The binder, a nanobody, covers a patch of helix, strand and loop on a pyridine nucleotide-disulfide oxidoreductase from Actinomycetes. Leucines, valines and alanines make much of this surface nonpolar, with charged and polar side chains among them. The target sequence may represent just one domain of the protein.

Target: MTVKGSDLRDLLASSLPDPTLVLVEGRVEVVQVDDLDTDAYRGALLLVSRQELLGRGVREDSTDHELEQQAAAVSTAVNELGG

Starting nanobody: QVQLVESGGGLVQPGGSLRLSCAASGFRFGWYSMNWVRQPPGKGLEWVSGITPIGLLITYADSVEGRFTIIRDNDKKMVYLQMTSLKTEDTAVYYCAKDKDPGGNHFGNLDAFESEGQGTQVTVSS

Predicted structure:
């Protein structure tokens, strides 16, 4: 599964508290951190939080092109970790 | 129960190199940022470096930037600190520490970390 720029847009725009992008059962989802401790997310791979993405210099008004570049970076990092 | 076991310390001369290791168990390693902190002789803890769960953000204290490299291996549940160009000021007990929050990146904030290991001694001396 490949992380898309739209996934990062959804993460940035989320109304959830402390939203985090995860990979679970082949799907990329935005979840709140408190839900990670539930059975639905037992096998989840934590990809990137909104806080982390903002700390990398991504802004809420970043262009789609910038987000696609960031999504490629996330996807590469997951593949290099053997995920 | 969270366990963090540091190793790889030793005695080196100034300009030397060491690689520290941290073996982690008892928690979901890939969910947490990991950090190195150190305690120089007679001083309090100071933060050295941190790395986010999949390595997308890596930060260093100014005093070590360019000389130290933090690395994680999520398959083996290991964190490493590759140290080069060591100085006498780098002498300390080094600890690895996990961020208390999943997905958290509280780099530099010692109150946000859990450190469970005995540490590993690094001594840089002529």
């Amino acid at each position: 599964m490949t992380v898309k720029g739209s996934d990062l847009r959804d993460l940035l725009a989320s109304s959830l508290p402390d939203p985090t992008l995860v990979l679970v059962e082949g799907r990329v989802e935005v979840v709140q951190v408190d839900d990670l401790d539930t059975d639905a997310y037992r096998g989840a791979l934590l990809l990137v939080s909104r806080q982390e993405l903002l700390g990398r210099g991504v802004r809420e008004d970043s262009t789609d092109h910038e987000l696609e570049q960031q999504a490629a970076a996330v996807s590469t990092a997951v593949n290099e970790l053997g995920g | 129960q969270v366990q963090l076991v540091e190793s790889g310390g030793g005695l080196v001369q100034p300009g030397g190199s060491l690689r520290l290791s941290c073996a982690a168990s008892g928690f979901r390693f890939g969910w947490y940022s990991m950090n190195w902190v150190r305690q120089p002789p007679g001083k309090g803890l100071e933060w050295v470096s941190g790395i986010t769960p999949i390595g997308l953000l890596i930060t260093y204290a100014d005093s070590v930037e360019g000389r130290f490299t933090i690395i994680r291996d999520n398959d083996k549940k290991m964190v490493y600190l590759q140290m080069t160009s060591l100085k006498t000021e780098d002498t300390a007990v080094y600890y690895c520490a996990k961020d208390k929050d999943p997905g958290g990146n509280h780099f530099g904030n010692l109150d946000a970390f859990e450190s469970e290991g005995q540490g590993t001694q690094v001594t840089v001396s002529s």

Every structure and every effect on binding described here is computed, not measured. Residues are numbered sequentially along each chain, without an antibody numbering scheme.

In the starting model, binder W31, P53, I54 and L56 lie against the nonpolar part of the site, which includes target L36, L46, L47, V74 and A77. Binder R28, W31, T52, G103 and N105 form hydrogen bonds with target R42, A44, E52, S49 and Q51, respectively.

## Step 1: R28D

Binder R28 rests against R42 in a target loop and hydrogen-bonds to its backbone. With aspartate in its place, the design ranks worse. D28 keeps no steady contact with the target, plausibly because it is much shorter and cannot donate a hydrogen bond as arginine does.

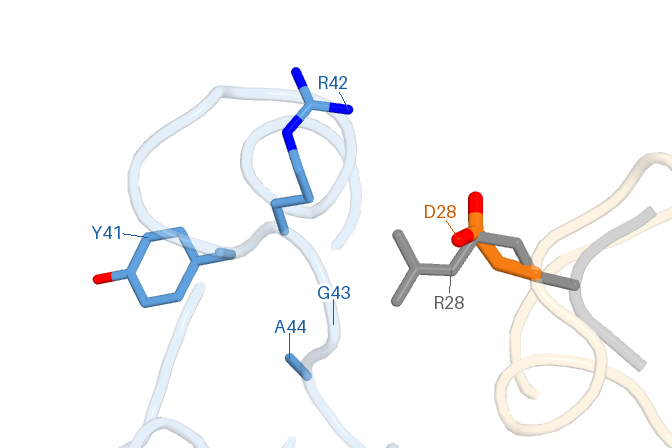
R28D beside target Y41, R42, G43 and A44, with the old side chain in gray, the new one in orange and the target residues in blue. Each close-up shows one of several predicted models, with close polar atoms joined by dashes; some don't hold up in repeat predictions, and the text doesn't count them.

## Step 2: R28L

Leucine now replaces the arginine that bonds to the backbone of target R42. The substitution is predicted to impair binding. L28 makes no lasting contact, which suggests that a nonpolar side chain finds little on this loop to make up for the lost bond.

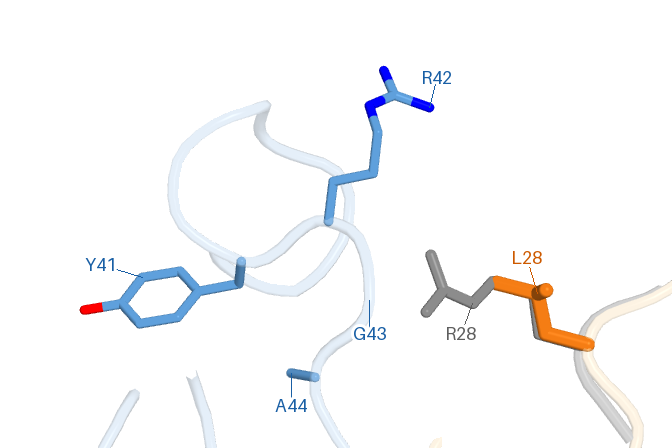
R28L next to the target loop from Y41 to A44.

## Step 3: P102Y

Binder P102, which sits against target V33, becomes tyrosine. Computed binding stays about level, and proline is retained. Y102 touches target V33, L36 and D37 and hydrogen-bonds to D37, while binder W31 gains packing against target A44. These extra contacts do not explain the flat result.

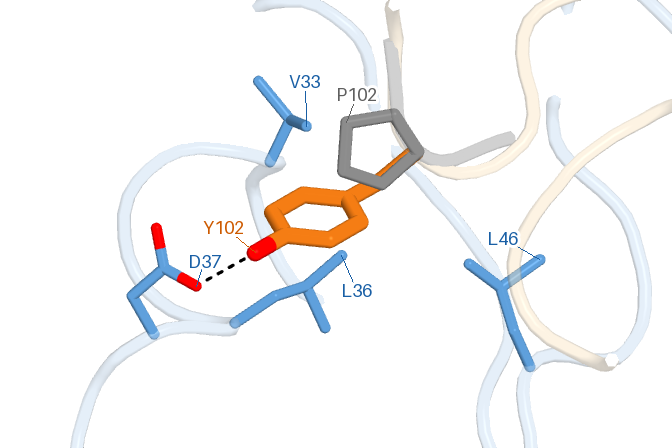
P102Y with target V33, L36, D37 and L46.

## Step 4: T52H

Histidine takes the place of binder T52, which lies against target E52 and hydrogen-bonds to it. The variant comes out far behind in the prediction. No reliable pose emerges, so its contacts cannot be read. One possibility is that the ring is too bulky for the space threonine occupies.

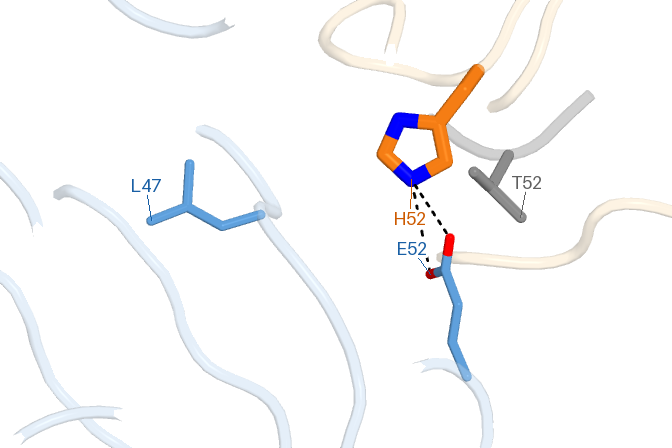
T52H near target L47 and E52.

## Step 5: R28T

Binder R28, the partner of target R42, changes to threonine. The design ranks about the same, and arginine stays. T28 has no steady target contact, just like D28 and L28, so losing the bond to R42 cannot be the whole reason those two fall behind. The contacts leave the tolerance for threonine unexplained.

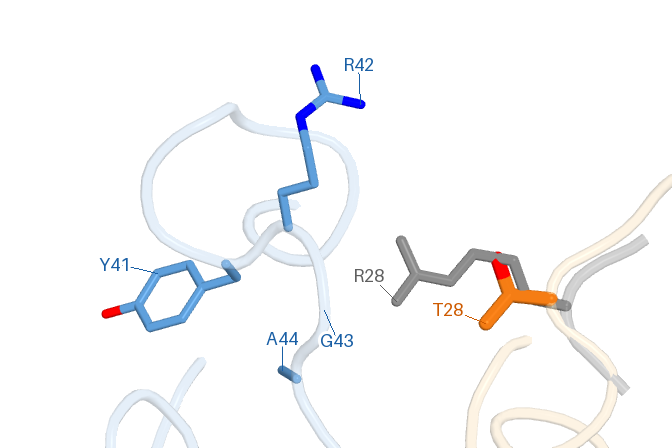
R28T alongside target Y41, R42, G43 and A44.

## Step 6: T52S

Serine removes a methyl group from binder T52, the hydrogen-bond partner of target E52. Predicted binding is essentially unchanged, and the substitution is not adopted. S52 preserves both the bond and the packing with E52. Binder N105 also comes to touch E52, while losing its bond to target Q51. A small side chain with a hydroxyl appears to be sufficient at position 52.

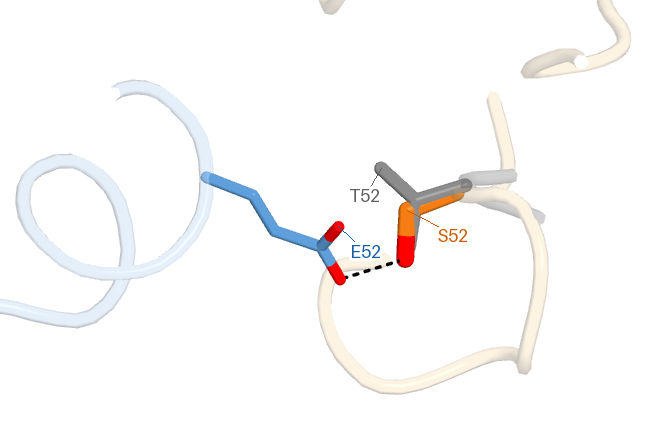
T52S facing target E52.

## Step 7: R28W

Tryptophan replaces binder R28, which both touches target R42 and bonds to its backbone. Computed binding goes down. W28 still leans on R42 but forms no hydrogen bond. Since threonine is tolerated without that bond, a poor fit of the large ring may contribute.

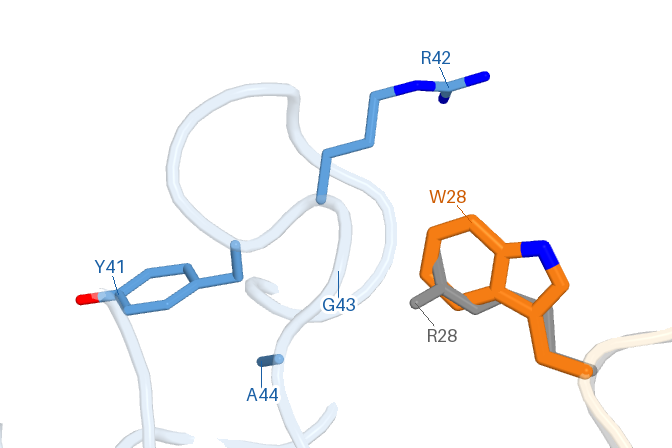
R28W at the target loop that contains R42.

## Step 8: N105V

Binder N105 touches target Q51 and hydrogen-bonds to it, and here it becomes valine. This substitution is predicted to improve binding and enters the working design. V105 bonds to Q51 through its own backbone and packs against both Q51 and target E52. Glutamine and glutamate have nonpolar methylene groups below their polar tips, and valine probably covers these while its main chain supplies the polar link.

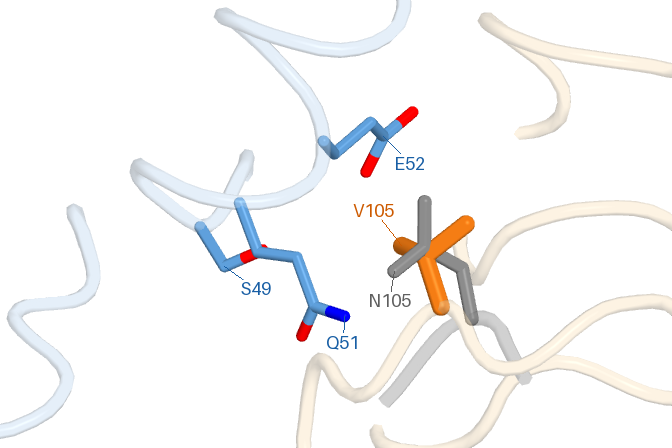
N105V with target S49, Q51 and E52.

## Step 9: P102G

Glycine replaces binder P102, whose ring contacts target V33. The result is expected to be a weaker binder than the working design. G102 only grazes target V33, L36 and L46. Having no side chain, glycine offers little packing surface, and it may also loosen a loop that proline restrains.

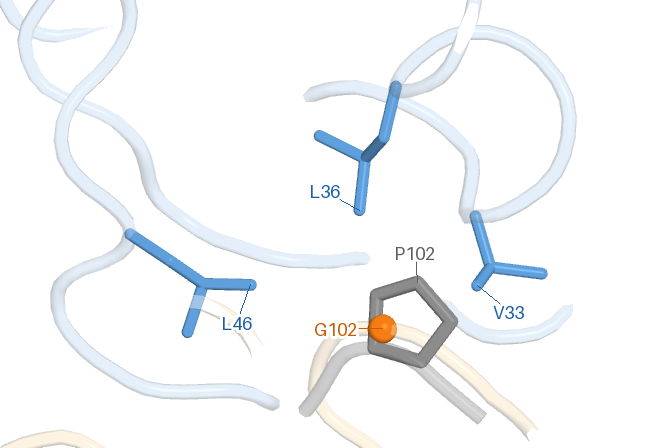
P102G near target V33, L36 and L46.

## Step 10: P53T

Binder P53, which lies on L46 in a target strand, becomes threonine. The ranking hardly moves, so proline remains. T53 hydrogen-bonds to the backbone of L46, and binder L57 picks up a contact with target E52. The new interactions seem to be worth roughly as much as the packing they replace.

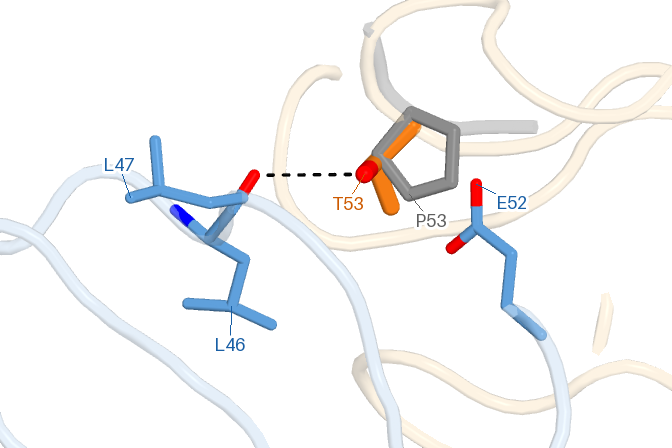
P53T beside target L46, L47 and E52.

## Step 11: I54L

In the working design, binder I54 touches target L47 and A77. Changing it to leucine puts the design ahead in the prediction, and I54L is carried forward with N105V. L54 keeps both contacts and also reaches target L81, which isoleucine touches in the starting model but not in the one carrying V105. Binder L56 loses its contact with target V48. Leucine is the same size as isoleucine but branches farther from the backbone, a shape that likely fits better between the target's strand and helix.

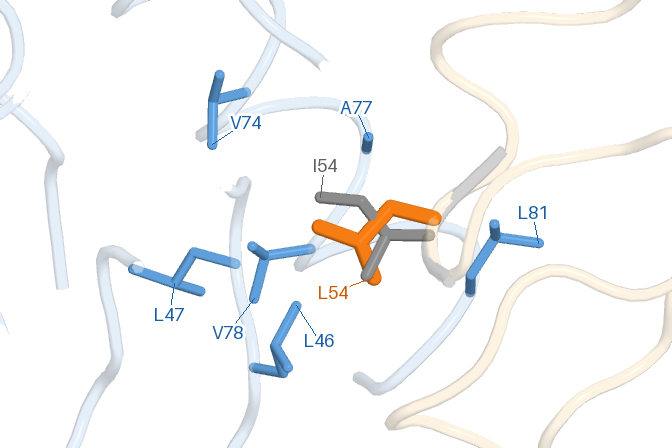
I54L among target L46, L47, V74, A77, V78 and L81.

## Step 12: W31Y

Tyrosine replaces binder W31, which covers target L36 and L46 and bonds to the backbone of target A44. The two versions rank about equally, and tryptophan is kept. Y31 reproduces those interactions and adds packing against A44, while binder P102 loses a contact with target L36. Either aromatic residue seems to serve, as each combines a flat face with a hydrogen-bond donor.

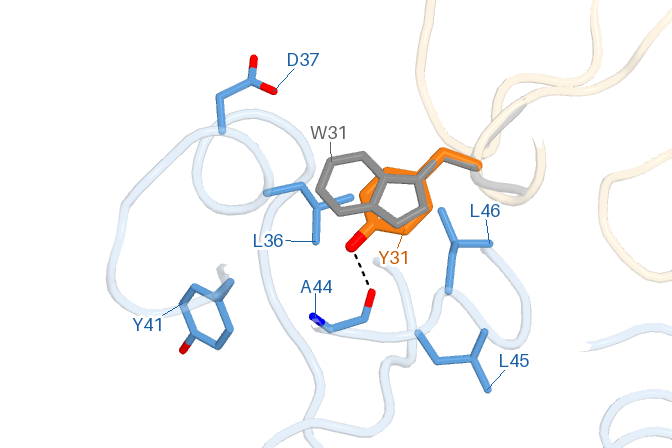
W31Y with target L36, A44, L46 and their neighbors.

## Step 13: L57W

Binder L57, which rests on G55 and R56 in a target helix, becomes tryptophan. Computed binding goes up, and L57W joins N105V and I54L in the working design. W57 contacts the same two residues. Elsewhere, binder H106 gains a hydrogen bond to target Q51, and binder L56 stops packing against target R56. Glycine leaves the helix surface open and arginine pairs well with aromatic rings, so a broad indole may cover this spot better. The new bond from H106 could also contribute.

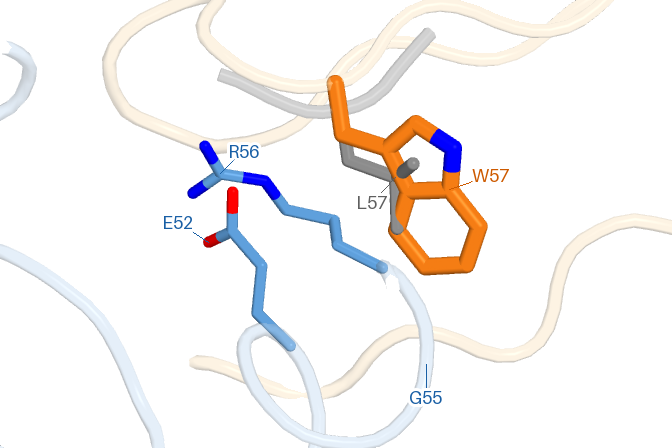
L57W by target E52, G55 and R56.

## Step 14: Y32H

Histidine replaces binder Y32, which has no persistent contact with the target. The prediction shows no real change, and tyrosine stays. H32 does not engage the target either, consistent with a position that contributes little to the interface.

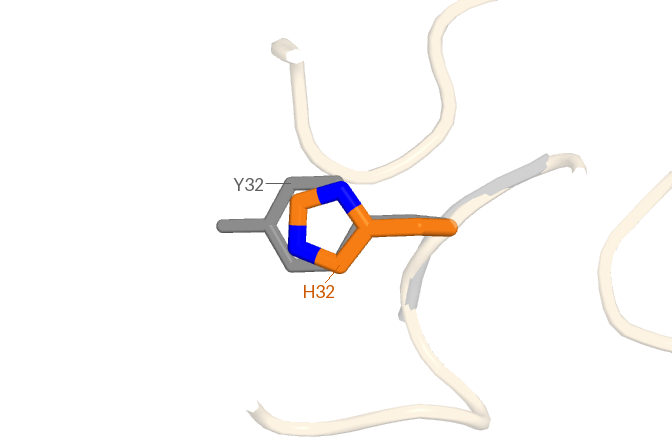
Y32H, with no target residue close enough to be drawn.

## Step 15: P53T

Threonine is tried again for binder P53, still in contact with target L46, now in a design that carries L54 and W57. It comes out about even and is not taken up. This time T53 only brushes target L46, L47 and E52, without the backbone bond of step 10. The similar outcome suggests that neither that bond nor the proline's packing is decisive.

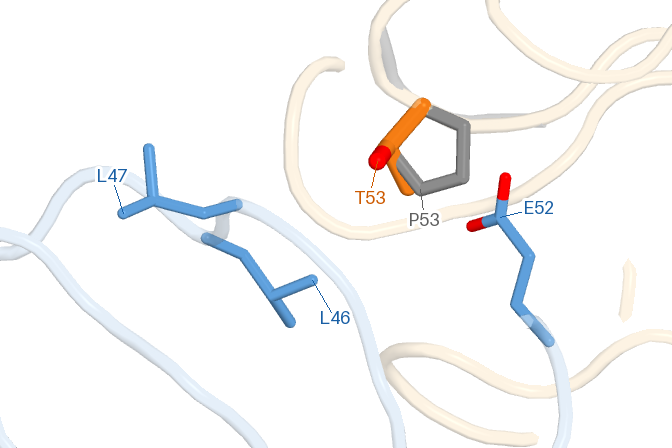
P53T with target L46, L47 and E52 nearby.

## Step 16: T52K

Binder T52, hydrogen-bonded to target E52, changes to lysine. The design ranks far worse than the working design. The model gives no trustworthy pose, even though lysine could in principle form a salt bridge with glutamate. Taken with histidine and serine, this points to a size limit that a complementary charge does not overcome.

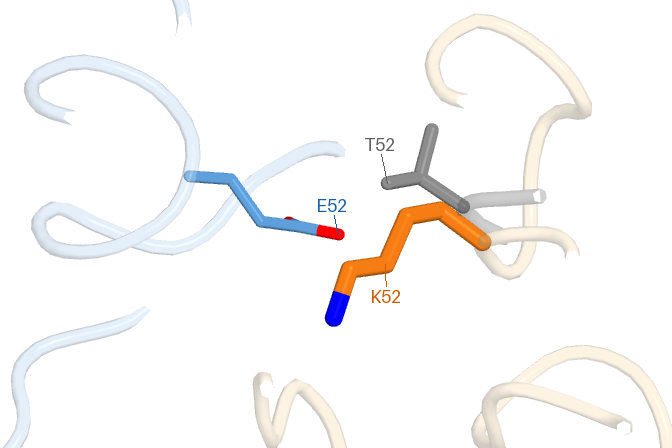
T52K opposite target E52.

## Step 17: R28W

Tryptophan is tried once more at binder R28, whose contact in the working design is the hydrogen bond to the backbone of target R42. The variant is expected to be a weaker binder. W28 makes only a glancing contact with target G43. As in step 7, the ring appears poorly suited to this loop.

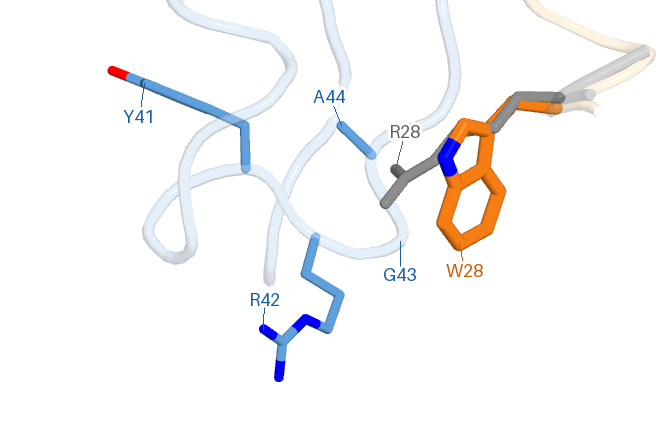
R28W with target Y41, R42, G43 and A44.

## Step 18: P102F

Phenylalanine replaces binder P102, which touches target V33. Predicted binding holds about steady, and the working design keeps proline. F102 spreads over target T20, V22, V31, L36 and L46, and binder W57 gains a contact with target E52. As with tyrosine, wider contact brings no advantage, perhaps because the added packing is offset by the loss of proline's rigidity.

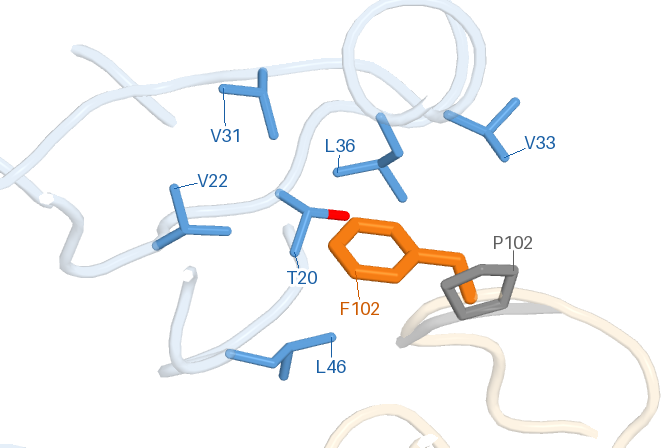
P102F among target T20, V22, V31, V33, L36 and L46.

## The final design

The best design carries I54L+L57W+N105V. It ranks far better than the starting nanobody, and its interface is predicted with confidence.

Final sequence: QVQLVESGGGLVQPGGSLRLSCAASGFRFGWYSMNWVRQPPGKGLEWVSGITPLGLWITYADSVEGRFTIIRDNDKKMVYLQMTSLKTEDTAVYYCAKDKDPGGVHFGNLDAFESEGQGTQVTVSS

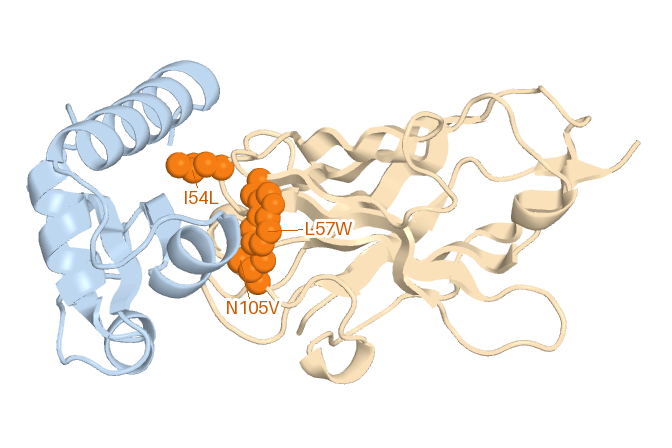
The whole final complex, with the target in pale blue, the binder in pale orange and the side chains changed by I54L+L57W+N105V as orange spheres.

## What this target wants from a binder

The predictions favor well-shaped nonpolar side chains at positions that already meet the target. These are leucine at binder position 54 against target L47, A77 and L81, tryptophan at 57 over target G55 and R56, and valine at 105 against target E52. Binder L56 extends the nonpolar contact to target A73, V74 and A77, although no substitution tests it.

Hydrogen bonds accompany this packing. The models favor a small hydroxyl side chain, threonine or serine, at binder position 52 for target E52. At 31, either tryptophan or tyrosine covers target L36 and L46 and bonds to the backbone of A44. The backbones of binder G103 and V105 bond to target S49 and Q51, and binder H106 adds another bond to Q51. Arginine suits position 28, with threonine ranking about level. Proline is sufficient at 53 and 102, where threonine and aromatic rings, respectively, bring no predicted gain.

Above all, the predictions argue against large side chains such as histidine or lysine at binder position 52. They also disfavor glycine at 102 and aspartate, leucine or tryptophan at 28.